A minibinder against the phospholipid-binding protein from Psychrobacter

Our target is the phospholipid-binding protein from Psychrobacter, with this sequence: MNIFTLKSVIALTALATLTLSANAFAMDVKFADASWNGKKIPEGQQCLNYDGKSPATPSMTVTDIPVGAESLVFVYNDVSNKRMQNGGHGIVEFLLPKGATSAEIPRVFGHTYEVPVGIEMVAEYRSRAGEVGGAYKPPCSGGKNHLYTVDVQAWQGDMVLAETTVEMGRY

The minibinder we start from is this: PENVKEDFSLEQLEELIEAAKEIVENLEKAVEAGDTDESLASISYFFILYKKLKRAYKDKKAE

Here is the predicted structure of the unmutated complex.
């Protein structure tokens, strides 16, 4: 591929071997607010372009986090829009206390680069030229019944110890 | 289960950071161009790795 130099290929071979870690652990994620039912995005949690009201991610309780995990990474997706898969709606990291096997994850508000204490932005959401960016893009299909998910990954160093995908709902 | 900071020198971390940056930048361009091949399925991993390498560098430099 023309996008890699020989040095980049060698360095990335070392990085790529780390992506083969097994992800069969039974880490569990539940939404703390019952309005998030995994079937429909709660009214008002859609993007501001479609009359969202301070839209944000659901707060979450994560349990059965593998021992030794140093952080949880949250990858937000619109799986009905290929361009917005694999973190198109933003990627954030929650830093875990040493030894934690569970965590309470705060909401991340949409349409802003501001993140709560304990959260770090990993990648802003994908935007088109001229669109205002931010750490999280709320569901923005315009009501076309797209499925929104979050991939939750437990990381130790450069290893993914566990991964689970949670359906946030359709919009 | 080794810490990336402890496994790599500052110079090695600089090289890895630059490599990850090139990958992320090229994958971002491919997404904007509408490319949806298997390499784009890994873009989130490389964003996360890039951020972790930068953190490891800053932490090691502070030693």
């Amino acid at each position: 591929m023309n996008i890699f130099t020989l040095k980049s290929v060698i360095a990335l071979t070392a990085l790529a071997t780390l992506t083969l870690s097994a992800n069969a652990f039974a880490m569990d994620v539940k939404f703390a607010d019952a309005s998030w039912n995994g079937k429909k995005i709660p009214e008002g949690q859609q993007c501001l372009n479609y009359d969202g009201k301070s839209p944000a991610t659901p707060s979450m309780t994560v349990t059965d986090i593998p021992v030794g995990a140093e952080s949880l990474v949250f990858v937000y997706n619109d799986v009905s829009n290929k361009r917005m898969q694999n973190g198109g709606h933003g990627i954030v990291e929650f830093l875990l206390p040493k030894g934690a096997t569970s965590a309470e994850i705060p909401r991340v508000f949409g349409h802003t680069y501001e993140v709560p204490v304990g959260i770090e932005m990993v990648a802003e959401y994908r935007s088109r030229a001229g669109e205002v960016g931010g750490a999280y893009k709320p569901p923005c299909s315009g009501g076309k019944n797209h499925l929104y998910t979050v991939d939750v990954q437990a990381w130790q160093g450069d290893m993914v110890l566990a991964e689970t995908t949670v359906e946030m709902g359709r919009y | 289960p080794e810490n990336v900071k402890e496994d790599f020198s500052l110079e090695q971390l600089e090289e890895l950071i630059e490599a990850a940056k090139e990958i992320v930048e090229n994958l971002e361009k491919a997404v904007e161009a509408g490319d949806t091949d298997e390499s784009l399925a890994s873009i989130s991993y490389f964003f996360i790795l890039y951020k972790k390498l930068k953190r490891a560098y800053k932490d090691k430099k502070a030693e």

All the structures and binding effects here are computed rather than measured, so they may be mistaken.

We begin with glutamate in place of the binder's Arg55, on its second helix, and the modelled interface deteriorates. The arginine forms salt bridges with the target's Glu93 and Glu120. The variant cannot be placed reliably, but a negative charge would presumably be repelled by those acidic neighbours. The starting design remains the running best.

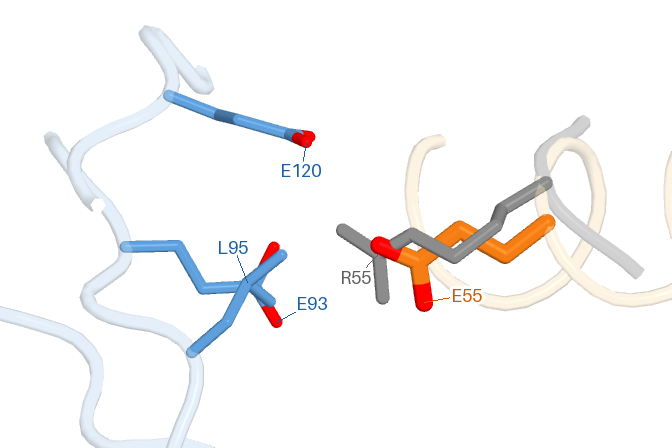
Glutamate (orange) in place of Arg55 (gray), laid onto the earlier pose, with the target's Glu93, Leu95 and Glu120 in blue. Throughout, dashed lines are the polar contacts of just the one model drawn; the description keeps to bonds found in a majority of the models.

The next step puts leucine in place of Ile48, on the same helix, and predicted affinity decreases. The isoleucine nestles against the target's Val73, Ile91, Val122 and Trp155. With leucine the binding geometry is uncertain. Since both side chains are hydrophobic and equal in size, this patch may be sensitive to where the chain branches.

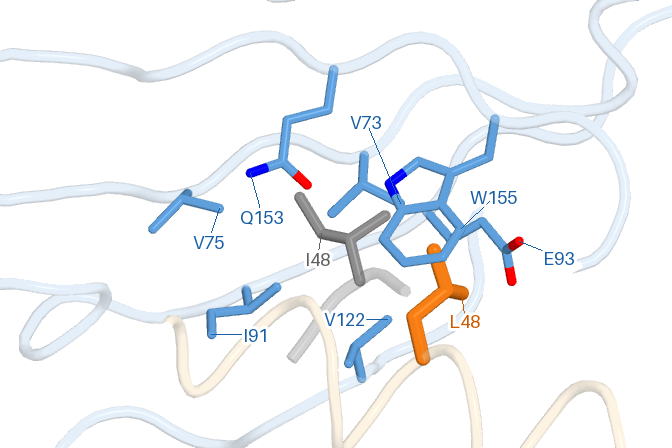
Leucine in place of Ile48, with target residues including Val73, Ile91, Val122 and Trp155.

Tyrosine in place of Arg55 is predicted to be deleterious. We have no dependable picture of the new contacts, but a neutral aromatic ring cannot reproduce the arginine's salt bridges to the target's Glu93 and Glu120, which is a likely cause.

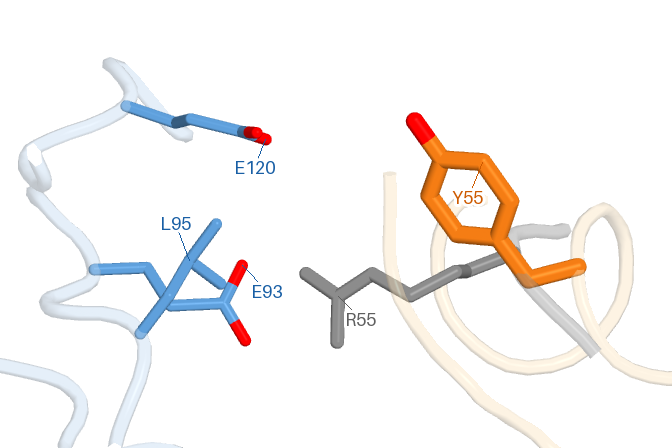
Tyrosine in place of Arg55, with the target's Glu93, Leu95 and Glu120.

Over on the first helix, we put tyrosine in place of Asn26, and predicted affinity stays about level. The asparagine has no lasting contact with the target, and the variant's placement is too uncertain to tell whether the larger ring finds one. The mutation is not kept.

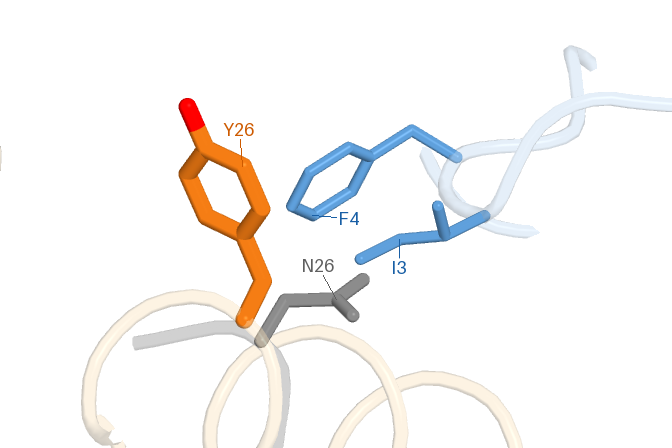
Tyrosine in place of Asn26, with the target's Ile3 and Phe4.

With serine in place of Leu49, on the second helix, the modelled interface deteriorates. The leucine rests against the target's Leu15. A small polar side chain probably gives up that hydrophobic contact, although the variant's pose is too doubtful to confirm it.

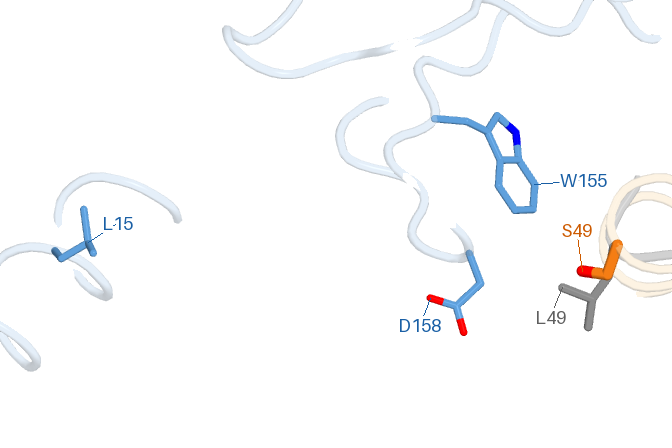
Serine in place of Leu49, with the target's Leu15, Trp155 and Asp158.

A turn earlier on that helix, valine in place of Phe46 is predicted to be neutral. The phenylalanine lies against the target's Leu12, while the valine's contacts are unresolved. The result suggests that the aromatic ring is dispensable here, but we stay with the starting design.

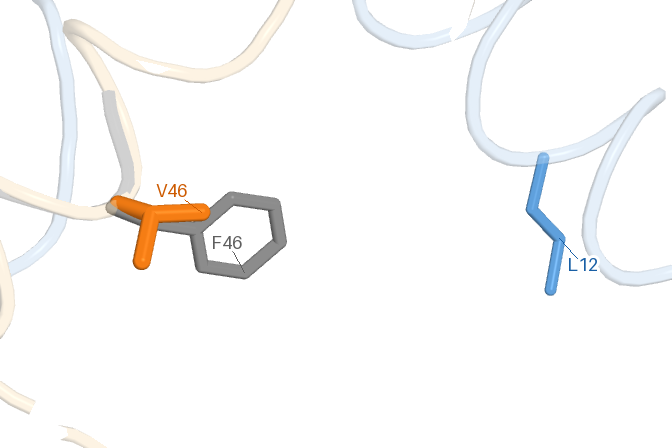
Valine in place of Phe46, with the target's Leu12.

Now we put glutamine in place of Leu49, and predicted affinity decreases. Again no trustworthy pose emerges. Glutamine is much nearer than serine to the size of the leucine that touches the target's Leu15, so their shared problem is plausibly polarity.

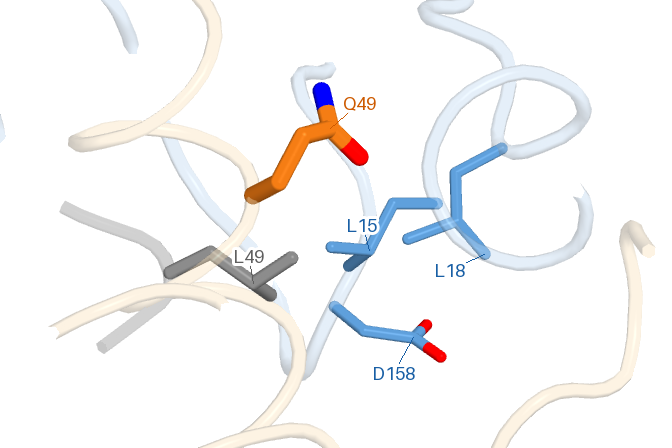
Glutamine in place of Leu49, with the target's Leu15, Leu18 and Asp158.

With isoleucine in place of Leu49, the modelled interface improves. The binder shifts, and this position trades the target's Leu15 for its Trp155 and Asp158, while the binder's Lys51 loses touch with the target's Met121. Unlike serine and glutamine, isoleucine keeps the site hydrophobic, and its branching may suit the tryptophan's broad ring. This variant becomes the running best.

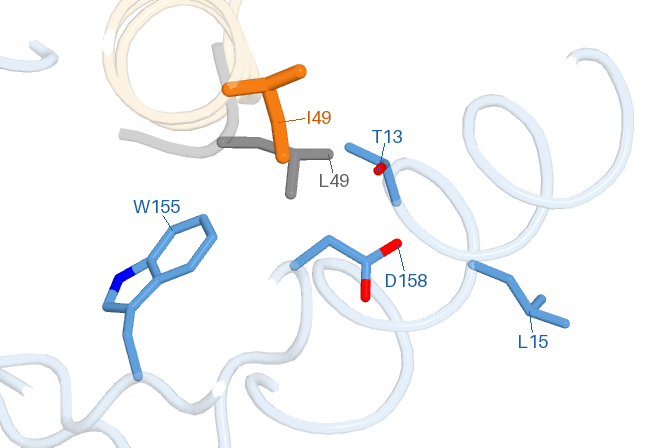
Isoleucine in place of Leu49, with the target's Thr13, Leu15, Trp155 and Asp158.

On that background, methionine in place of Phe8 leaves predicted affinity essentially unchanged. Neither side chain at this loop position holds a contact with the target. The pose does move: the binder's Leu16 reaches the target's Asp158, the binder's Leu40 meets the target's Arg83 and Arg126, and the binder's Phe47 leaves the target's Ile91. These changes seem to bring no net benefit, and we keep the phenylalanine.

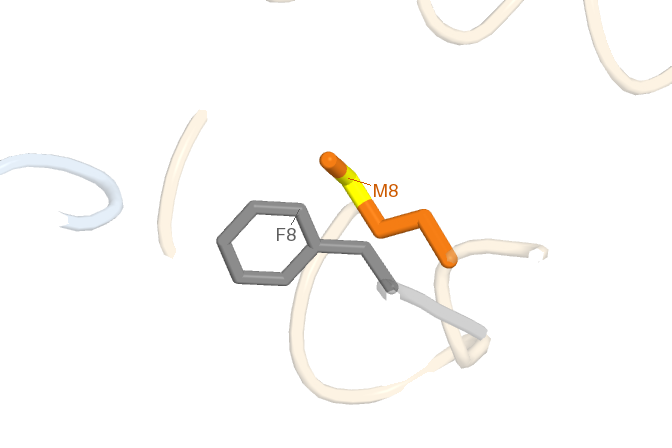
Methionine in place of Phe8, with the old binder laid onto the new pose and no target residue near enough to draw.

Next comes valine in place of Glu2, in the binder's N-terminal loop, and predicted affinity increases sharply. The glutamate has no stable partner, whereas the valine lies against the target's Asp158 and makes a backbone hydrogen bond to it. As the pose adjusts, the binder's Pro1 settles onto the target's Gln156 and Met159, and the binder's Phe47 parts from the target's Ile91. Removing a negative charge may be what lets this end of the chain approach an acidic loop. We carry Val2 forward with Ile49.

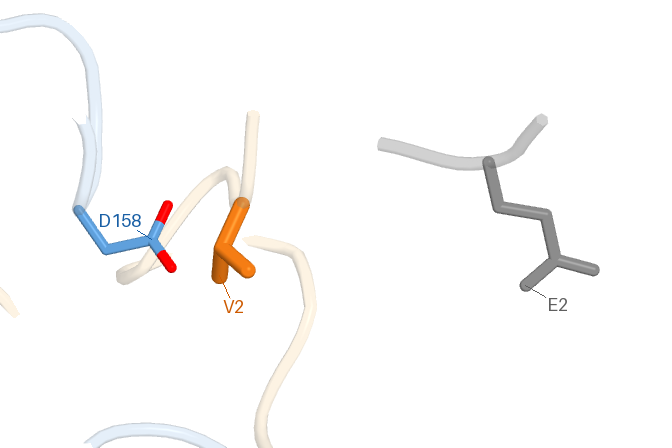
Valine in place of Glu2, with the target's Asp158 and the old binder laid onto the new pose.

Histidine in place of Lys51, on the second helix, is predicted to be beneficial. The lysine touches the target's Glu120 and Val122 and forms a salt bridge with the glutamate. Histidine keeps both neighbours but exchanges the salt bridge for a hydrogen bond. Perhaps a compact ring, with less flexibility to lose on binding, fits this spot better than a long chain. His51 joins the running best.

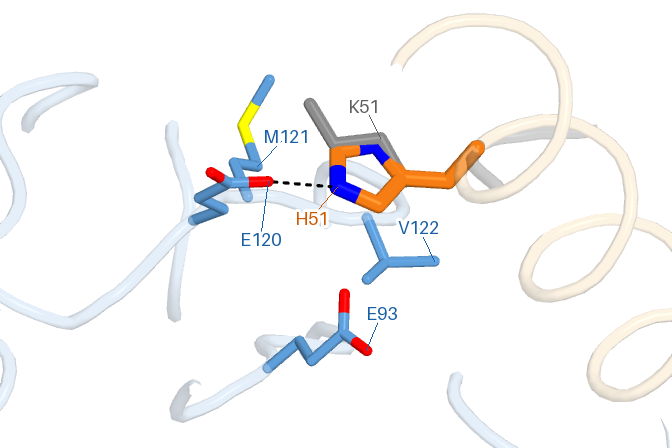
Histidine in place of Lys51, with the target's Glu93, Glu120, Met121 and Val122.

When we put valine in place of Arg55, the modelled interface deteriorates badly. The salt bridges to the target's Glu93 and Glu120 disappear, and the valine only grazes Glu120. Elsewhere the binder's Phe47 regains the target's Ile91, and the binder's Leu40 loses the target's Lys82. The likeliest explanation is that a short, nonpolar side chain offers the glutamates neither charge nor hydrogen bonds.

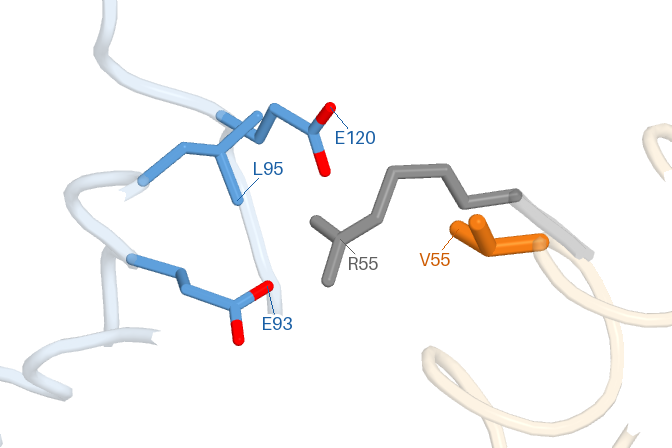
Valine in place of Arg55, with the target's Glu93, Leu95 and Glu120.

The following step puts histidine in place of Arg55, and predicted affinity decreases steeply. A hydrogen bond to the target's Glu120 replaces the arginine's salt bridges. The binder's Val2, Ala19 and Phe47 pick up the target's Leu15, Leu12 and Ile91, respectively, while the binder's Ile48 comes away from the target's Val122. Histidine suits the site a turn earlier, but here it is probably too short and too seldom charged to serve both glutamates.

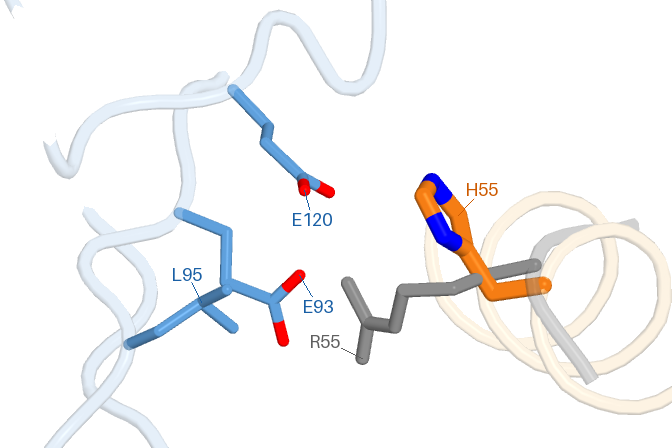
Histidine in place of Arg55, with the target's Glu93, Leu95 and Glu120.

Back on the first helix, glutamine in place of Glu15 is predicted to be neutral. The glutamate only brushes the target's Lys7, and the glutamine makes no persistent contact. There seems to be little to lose by removing this charge, and the running best stands.

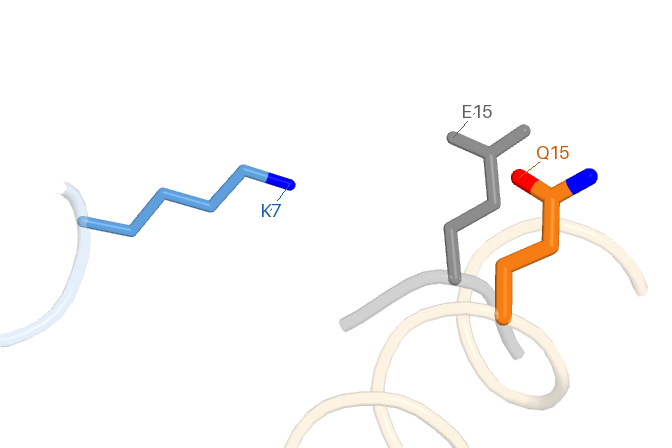
Glutamine in place of Glu15, with the target's Lys7.

With lysine in place of Arg55, predicted affinity decreases. Lysine lies against the target's Glu120 and preserves that salt bridge, but the one to Glu93 is gone. The binder's Phe47 also recovers the target's Ile91. The loss is milder than with valine or histidine, which suggests that positive charge helps, and that arginine's broad guanidinium group adds the ability to span both glutamates.

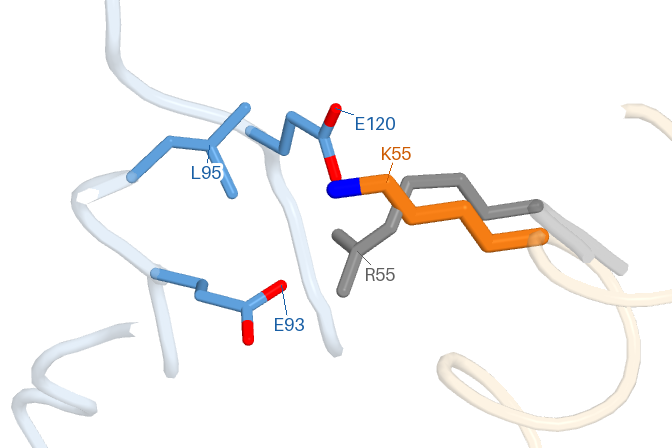
Lysine in place of Arg55, with the target's Glu93, Leu95 and Glu120.

We then put phenylalanine in place of Tyr45, on the second helix, and the modelled interface holds about steady. The tyrosine contacts the target's Ala14 and Trp155 and hydrogen-bonds to the backbone of its Asp158. Phenylalanine retains only the tryptophan contact, so the hydroxyl appears to add little. The running best keeps its tyrosine.

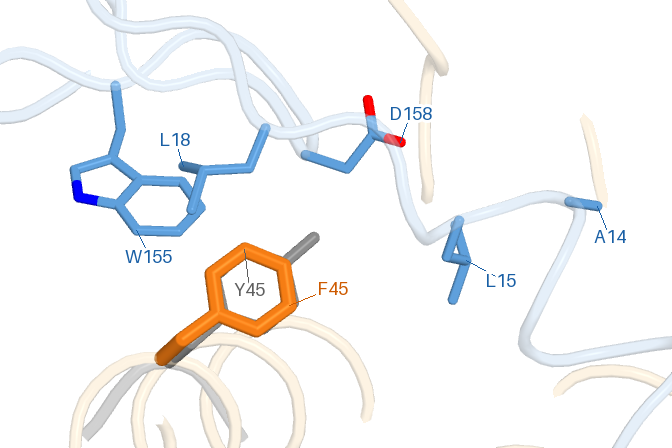
Phenylalanine in place of Tyr45, with target residues including Ala14, Trp155 and Asp158.

Further along that helix, isoleucine in place of Leu53 is predicted to be strongly deleterious. Neither residue touches the target consistently, so local contacts do not explain the result. The binder does shift, and its Pro1 and Val2 lose their hold on the target's Gln156, Met159 and Asp158. Meanwhile the binder's Leu16 meets the target's Asp158, and the binder's Leu40 and Ser44 engage the target's Asn86. Branching close to the backbone may disturb the binder's own packing and displace its N-terminus. We leave this mutation behind.

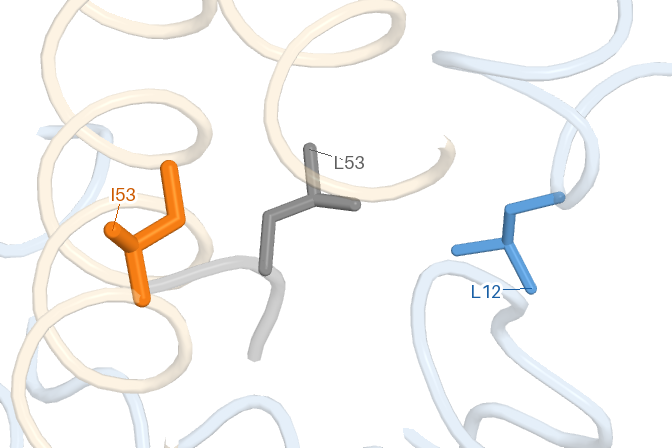
Isoleucine in place of Leu53, with the target's Leu12.

The best design overall therefore has valine in place of Glu2, isoleucine in place of Leu49 and histidine in place of Lys51. Its predicted affinity is far above that of the start, and its interface is modelled with confidence.

Here is its sequence: PVNVKEDFSLEQLEELIEAAKEIVENLEKAVEAGDTDESLASISYFFIIYHKLKRAYKDKKAE

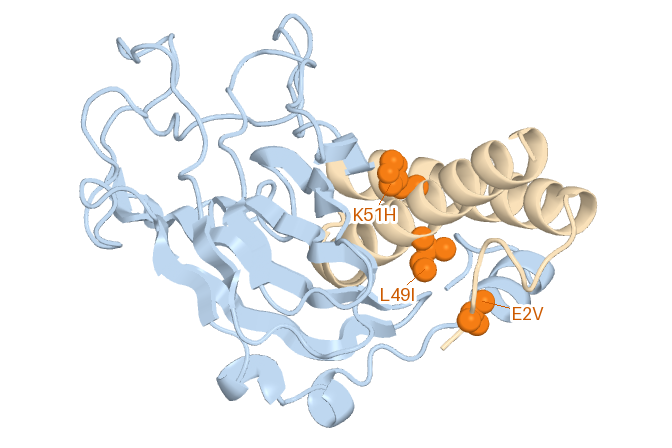
The whole final complex, with the target in pale blue, the binder in pale orange and the side chains that differ from the start as orange spheres.

So what does this target want from a binder? The predictions favor a helix that lays hydrophobic side chains across the target's strands. The binder's Ile48 sits on the target's Val73, Val122 and Trp155, and the binder's Ile49 and an aromatic ring at position 45 also meet that tryptophan. Isoleucine is preferred to leucine at both 48 and 49, while either tyrosine or phenylalanine serves at 45.

Beside that patch, the predictions favor well-matched partners for the target's Glu93 and Glu120. Arginine at binder position 55 reaches both and outperforms every replacement tried, and histidine at 51 hydrogen-bonds to Glu120. The binder's Lys52 also pairs with Glu93, though no step tests it. At the N-terminus, they favor an uncharged residue, here valine at position 2, against the target's Asp158.

The things to avoid, on these predictions, are an acidic residue at binder position 2, polar side chains at 49 and the loss of arginine at 55. Even an exchange of leucine for isoleucine deserves caution, since at position 53 it carries a large predicted cost with no steady contact to the target at all.